# A two-helix minibinder on the loops of a DNA glycosylase

The surface covered by this binder was made almost entirely of loops. Some offered proline, cysteine and alanine side chains and exposed backbone, while others carried positively charged arginines and lysines. They belong to a G/U mismatch-specific uracil-DNA glycosylase from Schleiferiaceae.

Target sequence: MSVKVYHRFNPFIPPGIKILIIGTFNPDVPCNAAHFYYSRPQNHFWRILPAVYDYPNLKKASPAEKQNFLSIHHIGLADLILSVNVETGCECNFSDQYLDDKVLEWFPVEKAILNHPTLKLVAFTRKSFEKIPAIRHRIHQVKSTCQSASIAFAFLPTPSRGITDQKLLDWKNVLNI

The binder had 74 residues, arranged as an acidic N-terminal loop followed by two helices.

Starting sequence: SLFDFDDDDEDDGSPEGELRKLLENFIDQMEDALEALKEAINDPDRDPEYIEAILEAIRQIYDNFEKQLLARLQ

This is the structural model for those sequences.
């Protein structure tokens, strides 16, 4: 028995973006507390990204405030996956390893890239691809499109869980365009 | 420590590494579900059916973790 699970959020890609930051998925299920991208309890995105721009932590900020910050800095957000087909009773397994062979619909990232001529950098919020070959293949296709379009592509250390001075430095270096 | 996994950490496939990942995923799923439950309880406009769905999700998270943990200990 299986059930289709959709992504909870629309992509946030305003006109004039310079940077597109791509994650994996954000399932629309009751056990997901997220109100916006990267807003689950263990995620430090809304501490790390504002810190790159010397701006206060936005973890507790509203989705509208987070979107305003992104717009001011010309940053878009999207995920690779639009929907998955998971085993009934496993809807709350958010791990990329579990989801990797269950993707039904991928976000058409290449079309988004080509439709935003101001875009200078695409960054993916994960550096390791062990046991996730479908996600690895998908992001390789995205990277190839960036190369063909002369758009930079980089990996960011995951904003999930632990935060270190090195992780913040890596984000600053990647996003300094 | 078993609980200091990061998504970027190199997974060596060892039984100890797989156990640490199982525990960390369980903790993440439970924290997400409990946060959702806390918000639903504090929102008097929420449908009781939505709260019941979160409680069922919490039960399933625990059941799945228990099955996977016991399978690895045998």
């Amino acid at each position: 028995m299986s059930v289709k699970v959709y992504h909870r959020f629309n992509p946030f890609i305003p006109p004039g973006i310079k940077i597109l930051i791509i994650g994996t998925f954000n399932p629309d299920v009751p056990c997901n507390a997220a109100h916006f991208y990267y807003s689950r309890p263990q995620n430090h995105f809304w501490r790390i990204l504002p810190a790159v721009y010397d701006y206060p932590n936005l973890k507790k900020a509203s989705p509208a405030e987070k979107q305003n910050f992104l717009s001011i800095h010309h940053i878009g957000l999207a995920d690779l996956i639009l929907s998955v087909n998971v085993e009934t009773g496993c809807e709350c397994n958010f791990s990329d390893q579990y989801l990797d062979d269950k993707v039904l619909e991928w976000f058409p990232v290449e079309k988004a890239i080509l439709n935003h001529p101001t875009l200078k950098l695409v960054a993916f919020t994960r550096k390791s691809f062990e046991k996730i070959p479908a996600i690895r293949h998908r992001i390789h296709q995205v990277k190839s499109t960036c190369q063909s379009a002369s758009i930079a592509f980089a990996f960011l250390p995951t904003p999930s869980r632990g935060i270190t001075d090195q992780k913040l430095l890596d984000w600053k270096n990647v996003l300094n365009i | 420590s078993l609980f200091d996994f990061d998504d970027d950490d190199e997974d060596d496939g060892s039984p100890e590494g797989e156990l640490r990942k199982l525990l960390e995923n369980f903790i993440d799923q439970m924290e997400d579900a409990l946060e959702a439950l806390k918000e639903a309880i504090n929102d008097p406009d929420r449908d009781p059916e939505y709260i019941e769905a979160i409680l069922e999700a919490i039960r399933q998270i625990y059941d799945n973790f228990e099955k996977q943990l016991l399978a690895r200990l045998q």

Every structure and every effect on binding here is a computed estimate, presumably sensible but never measured. Each round altered the best design so far, called the reference, and was compared with it.

## Along helix 1

Round 1 made the substitution N25K in helix 1, where the asparagine only grazed the target's S95. It was predicted to weaken binding, and the variant could not be placed reliably on the target. A long, positive side chain may have been hard to accommodate there.

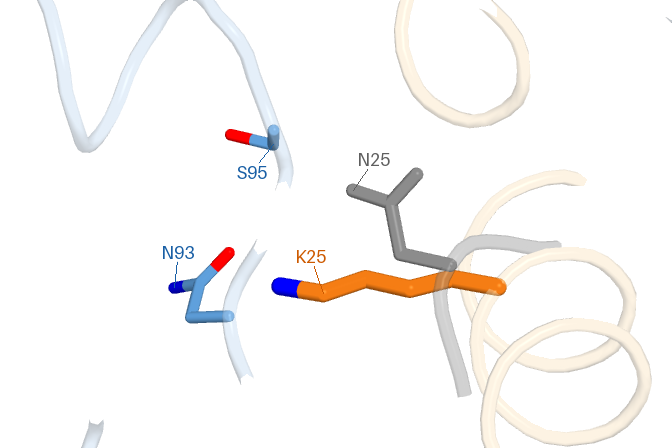
N25K beside target N93 and S95, with the old side chain in gray, the new one in orange and target residues in blue. In every panel, a dashed line is a polar contact in that particular model; the discussion ignores those that don't recur across predictions.

In round 2, E18Y replaced a glutamate that formed a salt bridge with the target's K131. Predicted binding weakened, and no trustworthy arrangement of the complex emerged. Tyrosine has no negative charge to offer the lysine, so losing that pairing was a plausible cause.

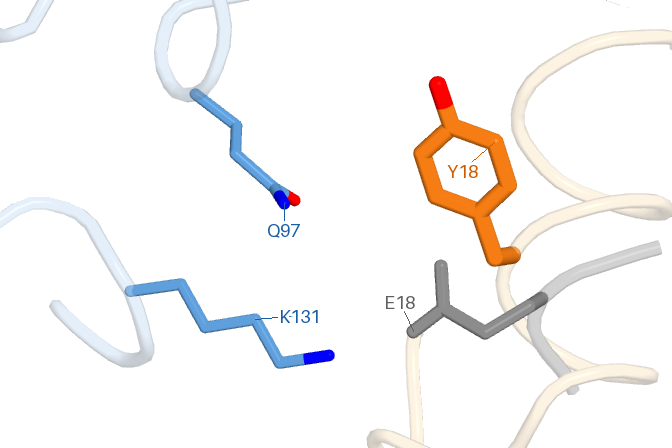
E18Y with target Q97 and K131.

Round 3 tried E39D, shortening a glutamate that lay against the target's H35 and hydrogen-bonded to it. This was predicted to strengthen binding, and the variant became the reference. The aspartate merely brushed target A33, while binder E31 lost its hydrogen bond to target Q42. These contacts did not explain the gain.

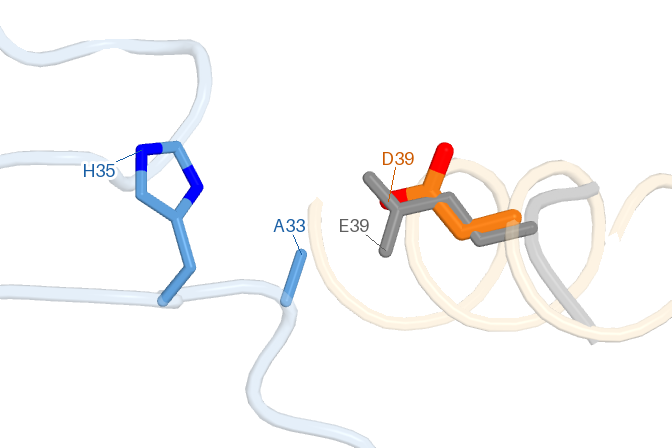
E39D with target A33 and H35.

## The N-terminal loop

Round 4 lengthened an acidic side chain with D7E. The aspartate had formed a salt bridge with target R126 and rested against target T158. Predicted binding was about the same, so the reference stayed. The glutamate touched both residues without the salt bridge, and contacts elsewhere disappeared, including the bridge from binder D6 to target K167. Perhaps these exposed charge pairs contributed little.

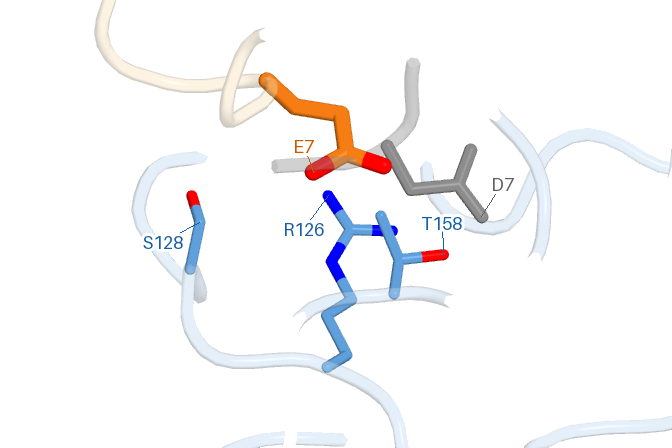
D7E near target R126, S128 and T158, with the old binder laid onto the new pose.

Round 5 introduced F3L at a position with no lasting target contact. It made little difference to predicted binding and was not kept. Leucine found no steady partner either, as might be expected away from the interface.

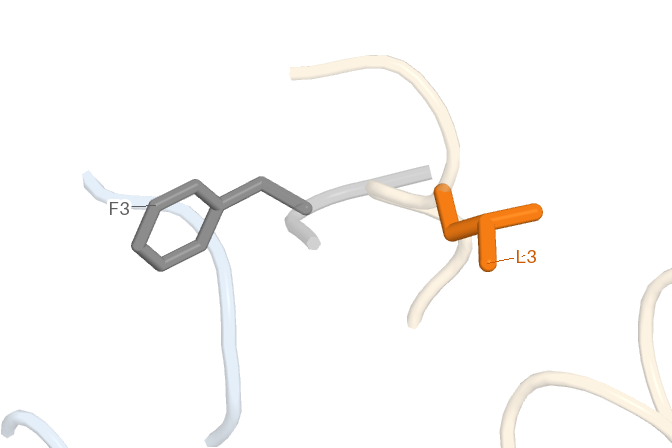
F3L, with the old binder laid onto the new pose and no target residue near enough to draw.

## Where helix 1 crosses target residues 30 to 42

In round 6, A33L enlarged a binder alanine that sat against the target's C31 and shared a backbone-to-backbone hydrogen bond with it. The substitution was predicted to weaken binding greatly, leaving no dependable pose. Backbones close enough to hydrogen-bond can leave little room for side chains, and leucine probably did not fit.

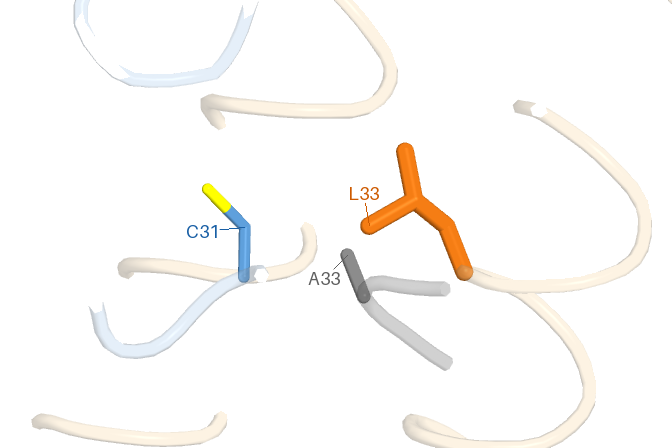
Binder substitution A33L beside target C31.

One helical turn along, round 7 applied A36I to an alanine nestled against the target's A33. Predicted binding weakened sharply, and the binder's placement became uncertain. Isoleucine branches right next to the backbone, which may have put unyielding bulk into a tight space.

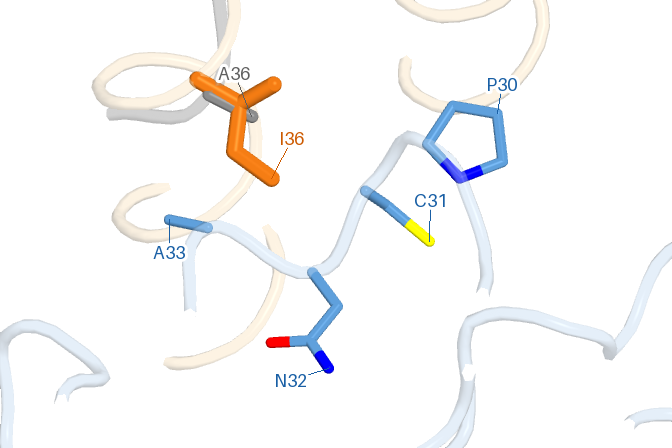
A36I near target P30, C31, N32 and A33, with the variant laid onto the earlier design's pose.

Round 8 replaced the same alanine, still against target A33, through A36M. Binding was predicted to be roughly unchanged, and alanine stayed. The methionine met target P41 instead, with the binder in a different pose. Its flexible, unbranched chain may have allowed an alternative that isoleucine could not reach, so this was no evidence of spare room in the original site.

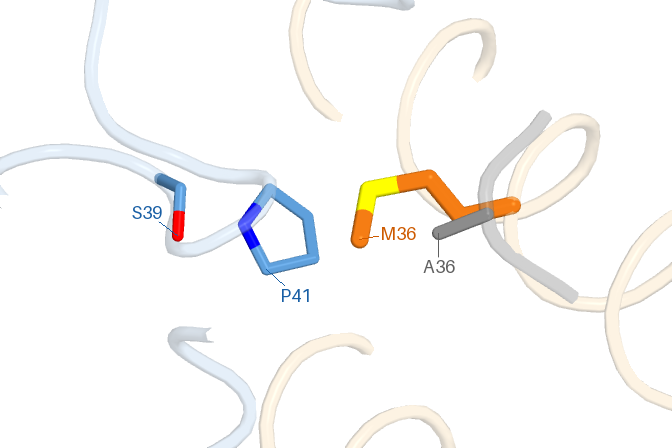
A36M near target S39 and P41, with the old binder laid onto the new pose.

Round 9 brought D32N. The aspartate had touched the target's R40 and F94, forming a salt bridge with the arginine and a hydrogen bond with target Q42. The substitution was predicted to strengthen binding greatly and was carried forward. Asparagine retained only contact with R40, while binder K21 gained a hydrogen bond to target Q97.

Since the two side chains are nearly the same size, charge was the likely difference. Stripping water from a carboxylate beside a phenylalanine ring can cost more than a salt bridge repays.

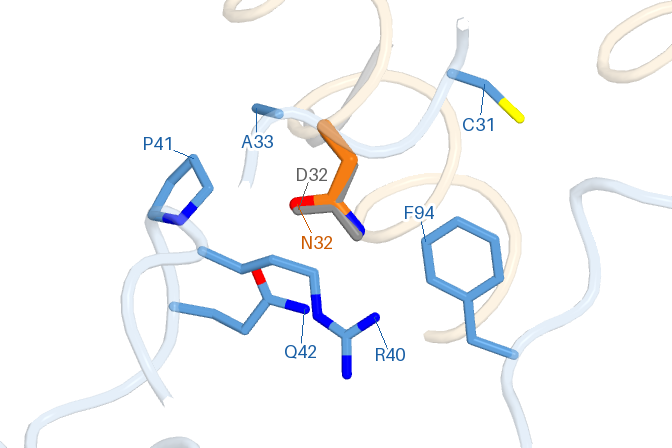
D32N among target C31, A33, R40, P41, Q42 and F94.

## Around the rim

Round 10 combined two loop substitutions, D6T/D11E, whose aspartates had formed salt bridges with target K167 and K131, respectively. Predicted binding hardly moved, and the pair was dropped. In a shifted pose, T6 skimmed target R161, while E11 hydrogen-bonded to target S128 and the backbone of target E130, close to that residue's negative charge. Binder D9 also gained hydrogen bonds to the target backbone. Gains and losses may have cancelled.

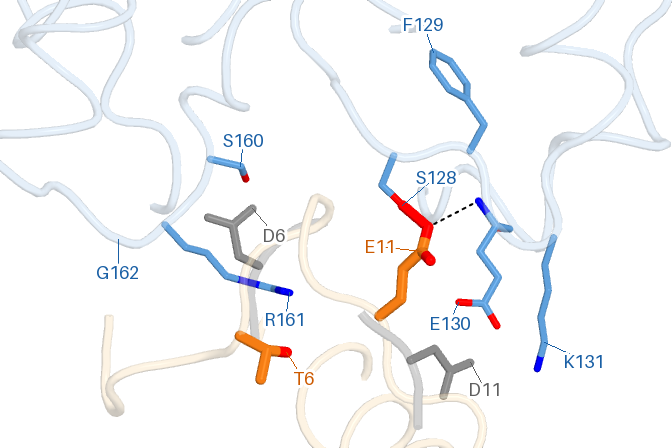
D6T/D11E with target S128, F129, E130, K131, S160, R161 and G162.

In round 11, E24F replaced a helix 1 glutamate that just reached the target's R161. With no appreciable change in predicted binding, the reference stood. An aromatic ring can stack on arginine, but this one made only glancing contact with R161.

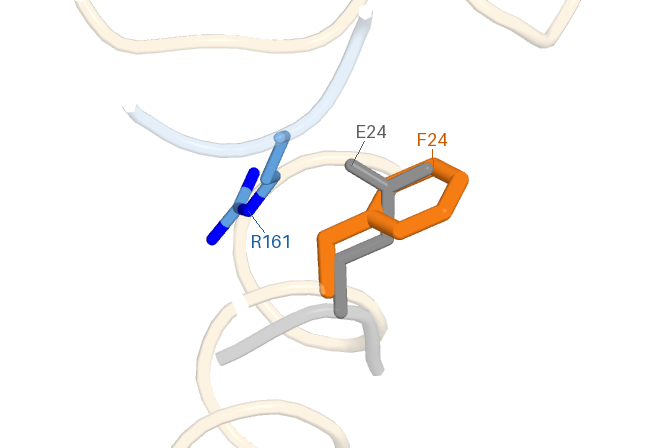
E24F beside target R161.

Round 12 placed Q60K in helix 2, where the glutamine leaned on the target's G89. Predicted binding held level, and glutamine was retained. Lysine leaned on the same glycine, suggesting that either long side chain could supply this contact, whatever its charge.

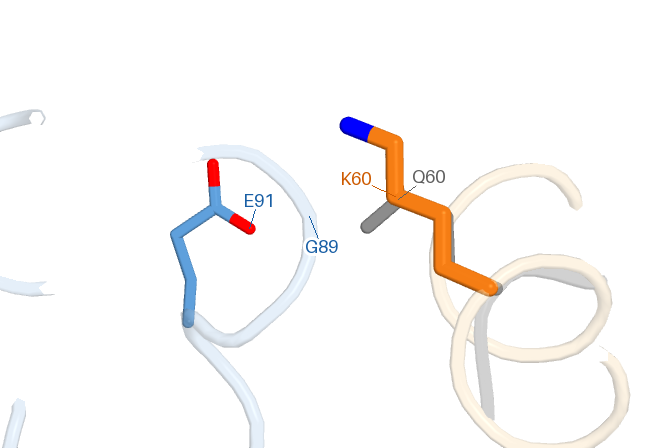
Q60K with target G89 and E91.

## The C-terminal half of helix 1

Round 13 made N32S, shrinking the binder asparagine that rested on target R40. This was predicted to strengthen binding, and serine entered the reference. It hydrogen-bonded to the backbone of target C31 and A33 and touched target F94. A small, neutral hydroxyl group probably suited this confined spot by reaching the loop's backbone directly. The gain came despite the loss of salt bridges from binder D11 to target K131 and from binder D28 to target R161.

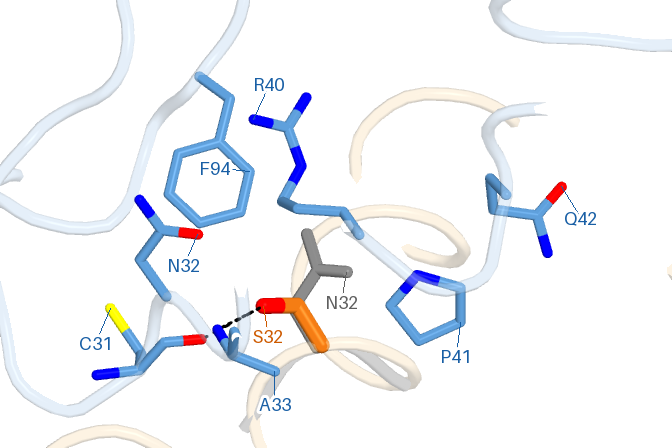
Binder substitution N32S among target C31, N32, A33, R40, P41, Q42 and F94.

Round 14 tested E35R/A36G. Both original residues had lain against target A33, and the glutamate also touched target P41. Together the substitutions were predicted to weaken binding severely, and no reliable pose remained. Arginine may have been unwelcome near the loop carrying target R40, while glycine removes a methyl group and tends to loosen helices. Their separate effects could not be distinguished.

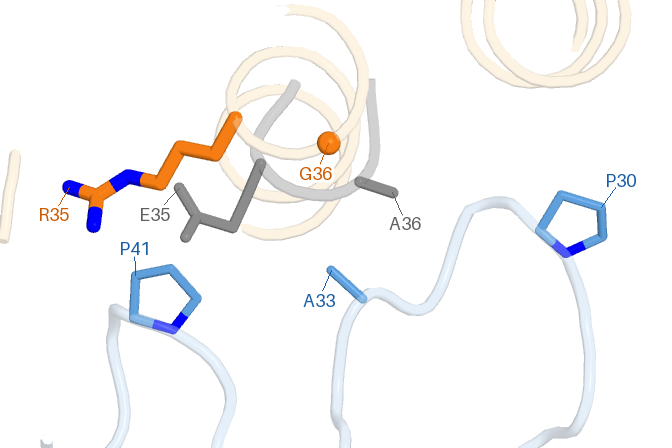
E35R/A36G with target P30, A33 and P41.

## Facing the target's lysines and arginines

In round 15, K21H replaced a lysine that hydrogen-bonded to target Q97 but sat near the like charge of target K131. The predicted effect on binding was negligible, so lysine stayed. Histidine made no persistent contact, and relief from repulsion may have offset the missing hydrogen bond.

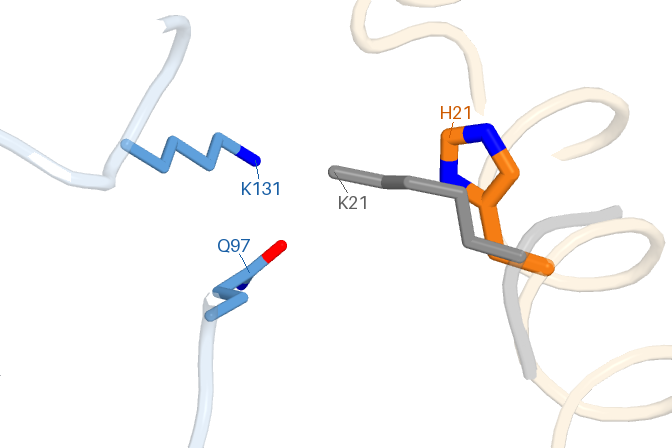
K21H with target Q97 and K131.

Round 16 tried D11E alone, at an aspartate that now lay against target E130. Binding was predicted to remain much as it was, and the substitution was set aside. Glutamate formed a salt bridge with target R126 but still touched E130, with their negative charges close together. Attraction and repulsion possibly balanced.

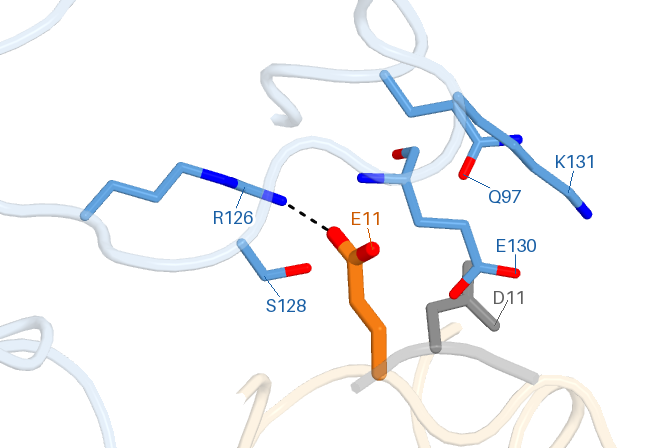
D11E with target Q97, R126, S128, E130 and K131.

Round 17 introduced D28L, where the aspartate formed a salt bridge with target R40 and touched target Q42. Predicted binding weakened dramatically. Leucine preserved the contact with Q42 but could not pair with the arginine, which suggested that a negative charge, or at least a polar group, mattered here.

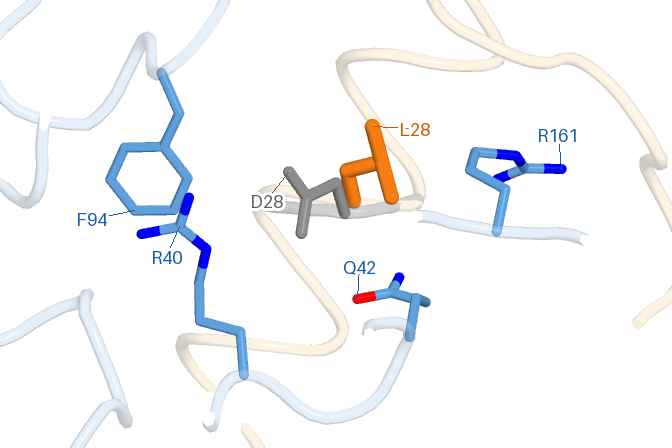
D28L with target R40, Q42, F94 and R161.

Round 18 joined D7E/E24F. Both old residues had engaged target R161, D7 by simple contact and E24 through a salt bridge. The pair was predicted to strengthen binding and was kept. E7 only brushed target T164, whereas F24 settled against target Q42, S160 and R161. Binder N25 also gained a hydrogen bond to target S95, and binder E18 now pressed against target K131.

The ring's broader contact was a tempting explanation, but neither substitution could take the credit. Each had been neutral alone in an earlier reference, so the benefit may have depended on their pairing or on intervening changes such as serine at binder position 32.

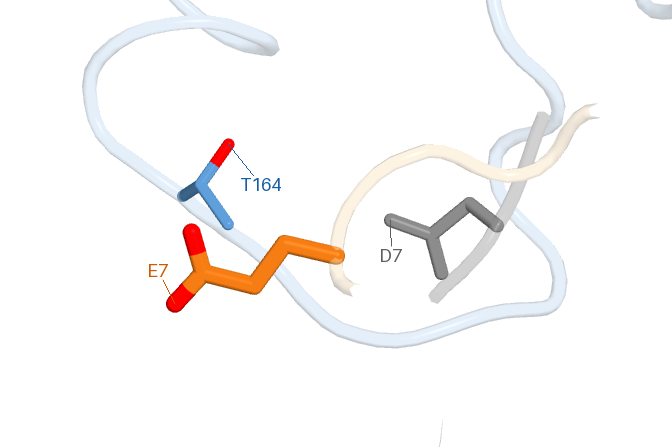
D7E near target T164, with the old binder laid onto the new pose.

## What this surface asks of a binder

The best design came from round 18 and carried D7E/E24F/D32S/E39D relative to the start. It was predicted to bind far more strongly than the starting design, with a confidently modelled interface.

Final sequence: SLFDFDEDDEDDGSPEGELRKLLFNFIDQMESALEALKDAINDPDRDPEYIEAILEAIRQIYDNFEKQLLARLQ

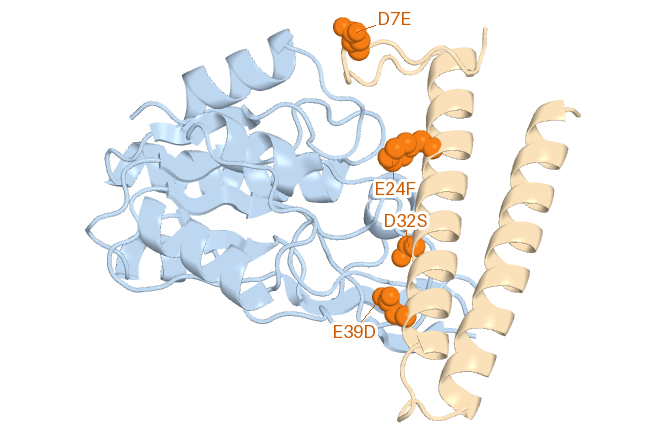
The whole final complex, with the target in pale blue, the binder in pale orange and side chains that differ from the start as orange spheres.

The predictions favored a close approach of helix 1 to target residues 31 to 33, using small side chains: serine at binder position 32 and alanines at 33 and 36. Leucine at 33, isoleucine at 36 and the E35R/A36G pair were changes to avoid, while methionine at 36 was tolerated with a different pose. Helix 2 supported this patch, with Y50, A53 and I54 against target P30, A57 against target C31 and I61 against target C92, although those positions were never varied.

Predicted preferences for charge depended on location. Beside target R40, aspartate was much better than leucine at binder position 28, yet neutral polar residues were better than aspartate at 32. The predictions also favored glutamate over tyrosine at 18, facing target K131, and asparagine over lysine at 25, facing target S95. Phenylalanine at 24, against target R161, was favored in company with D7E, and aspartate at 39 for reasons the contacts left unclear. Substitutions confined to the N-terminal loop, or to positions 21 or 60, changed predicted binding little. The largest predicted effects all came from binder positions 28 to 36.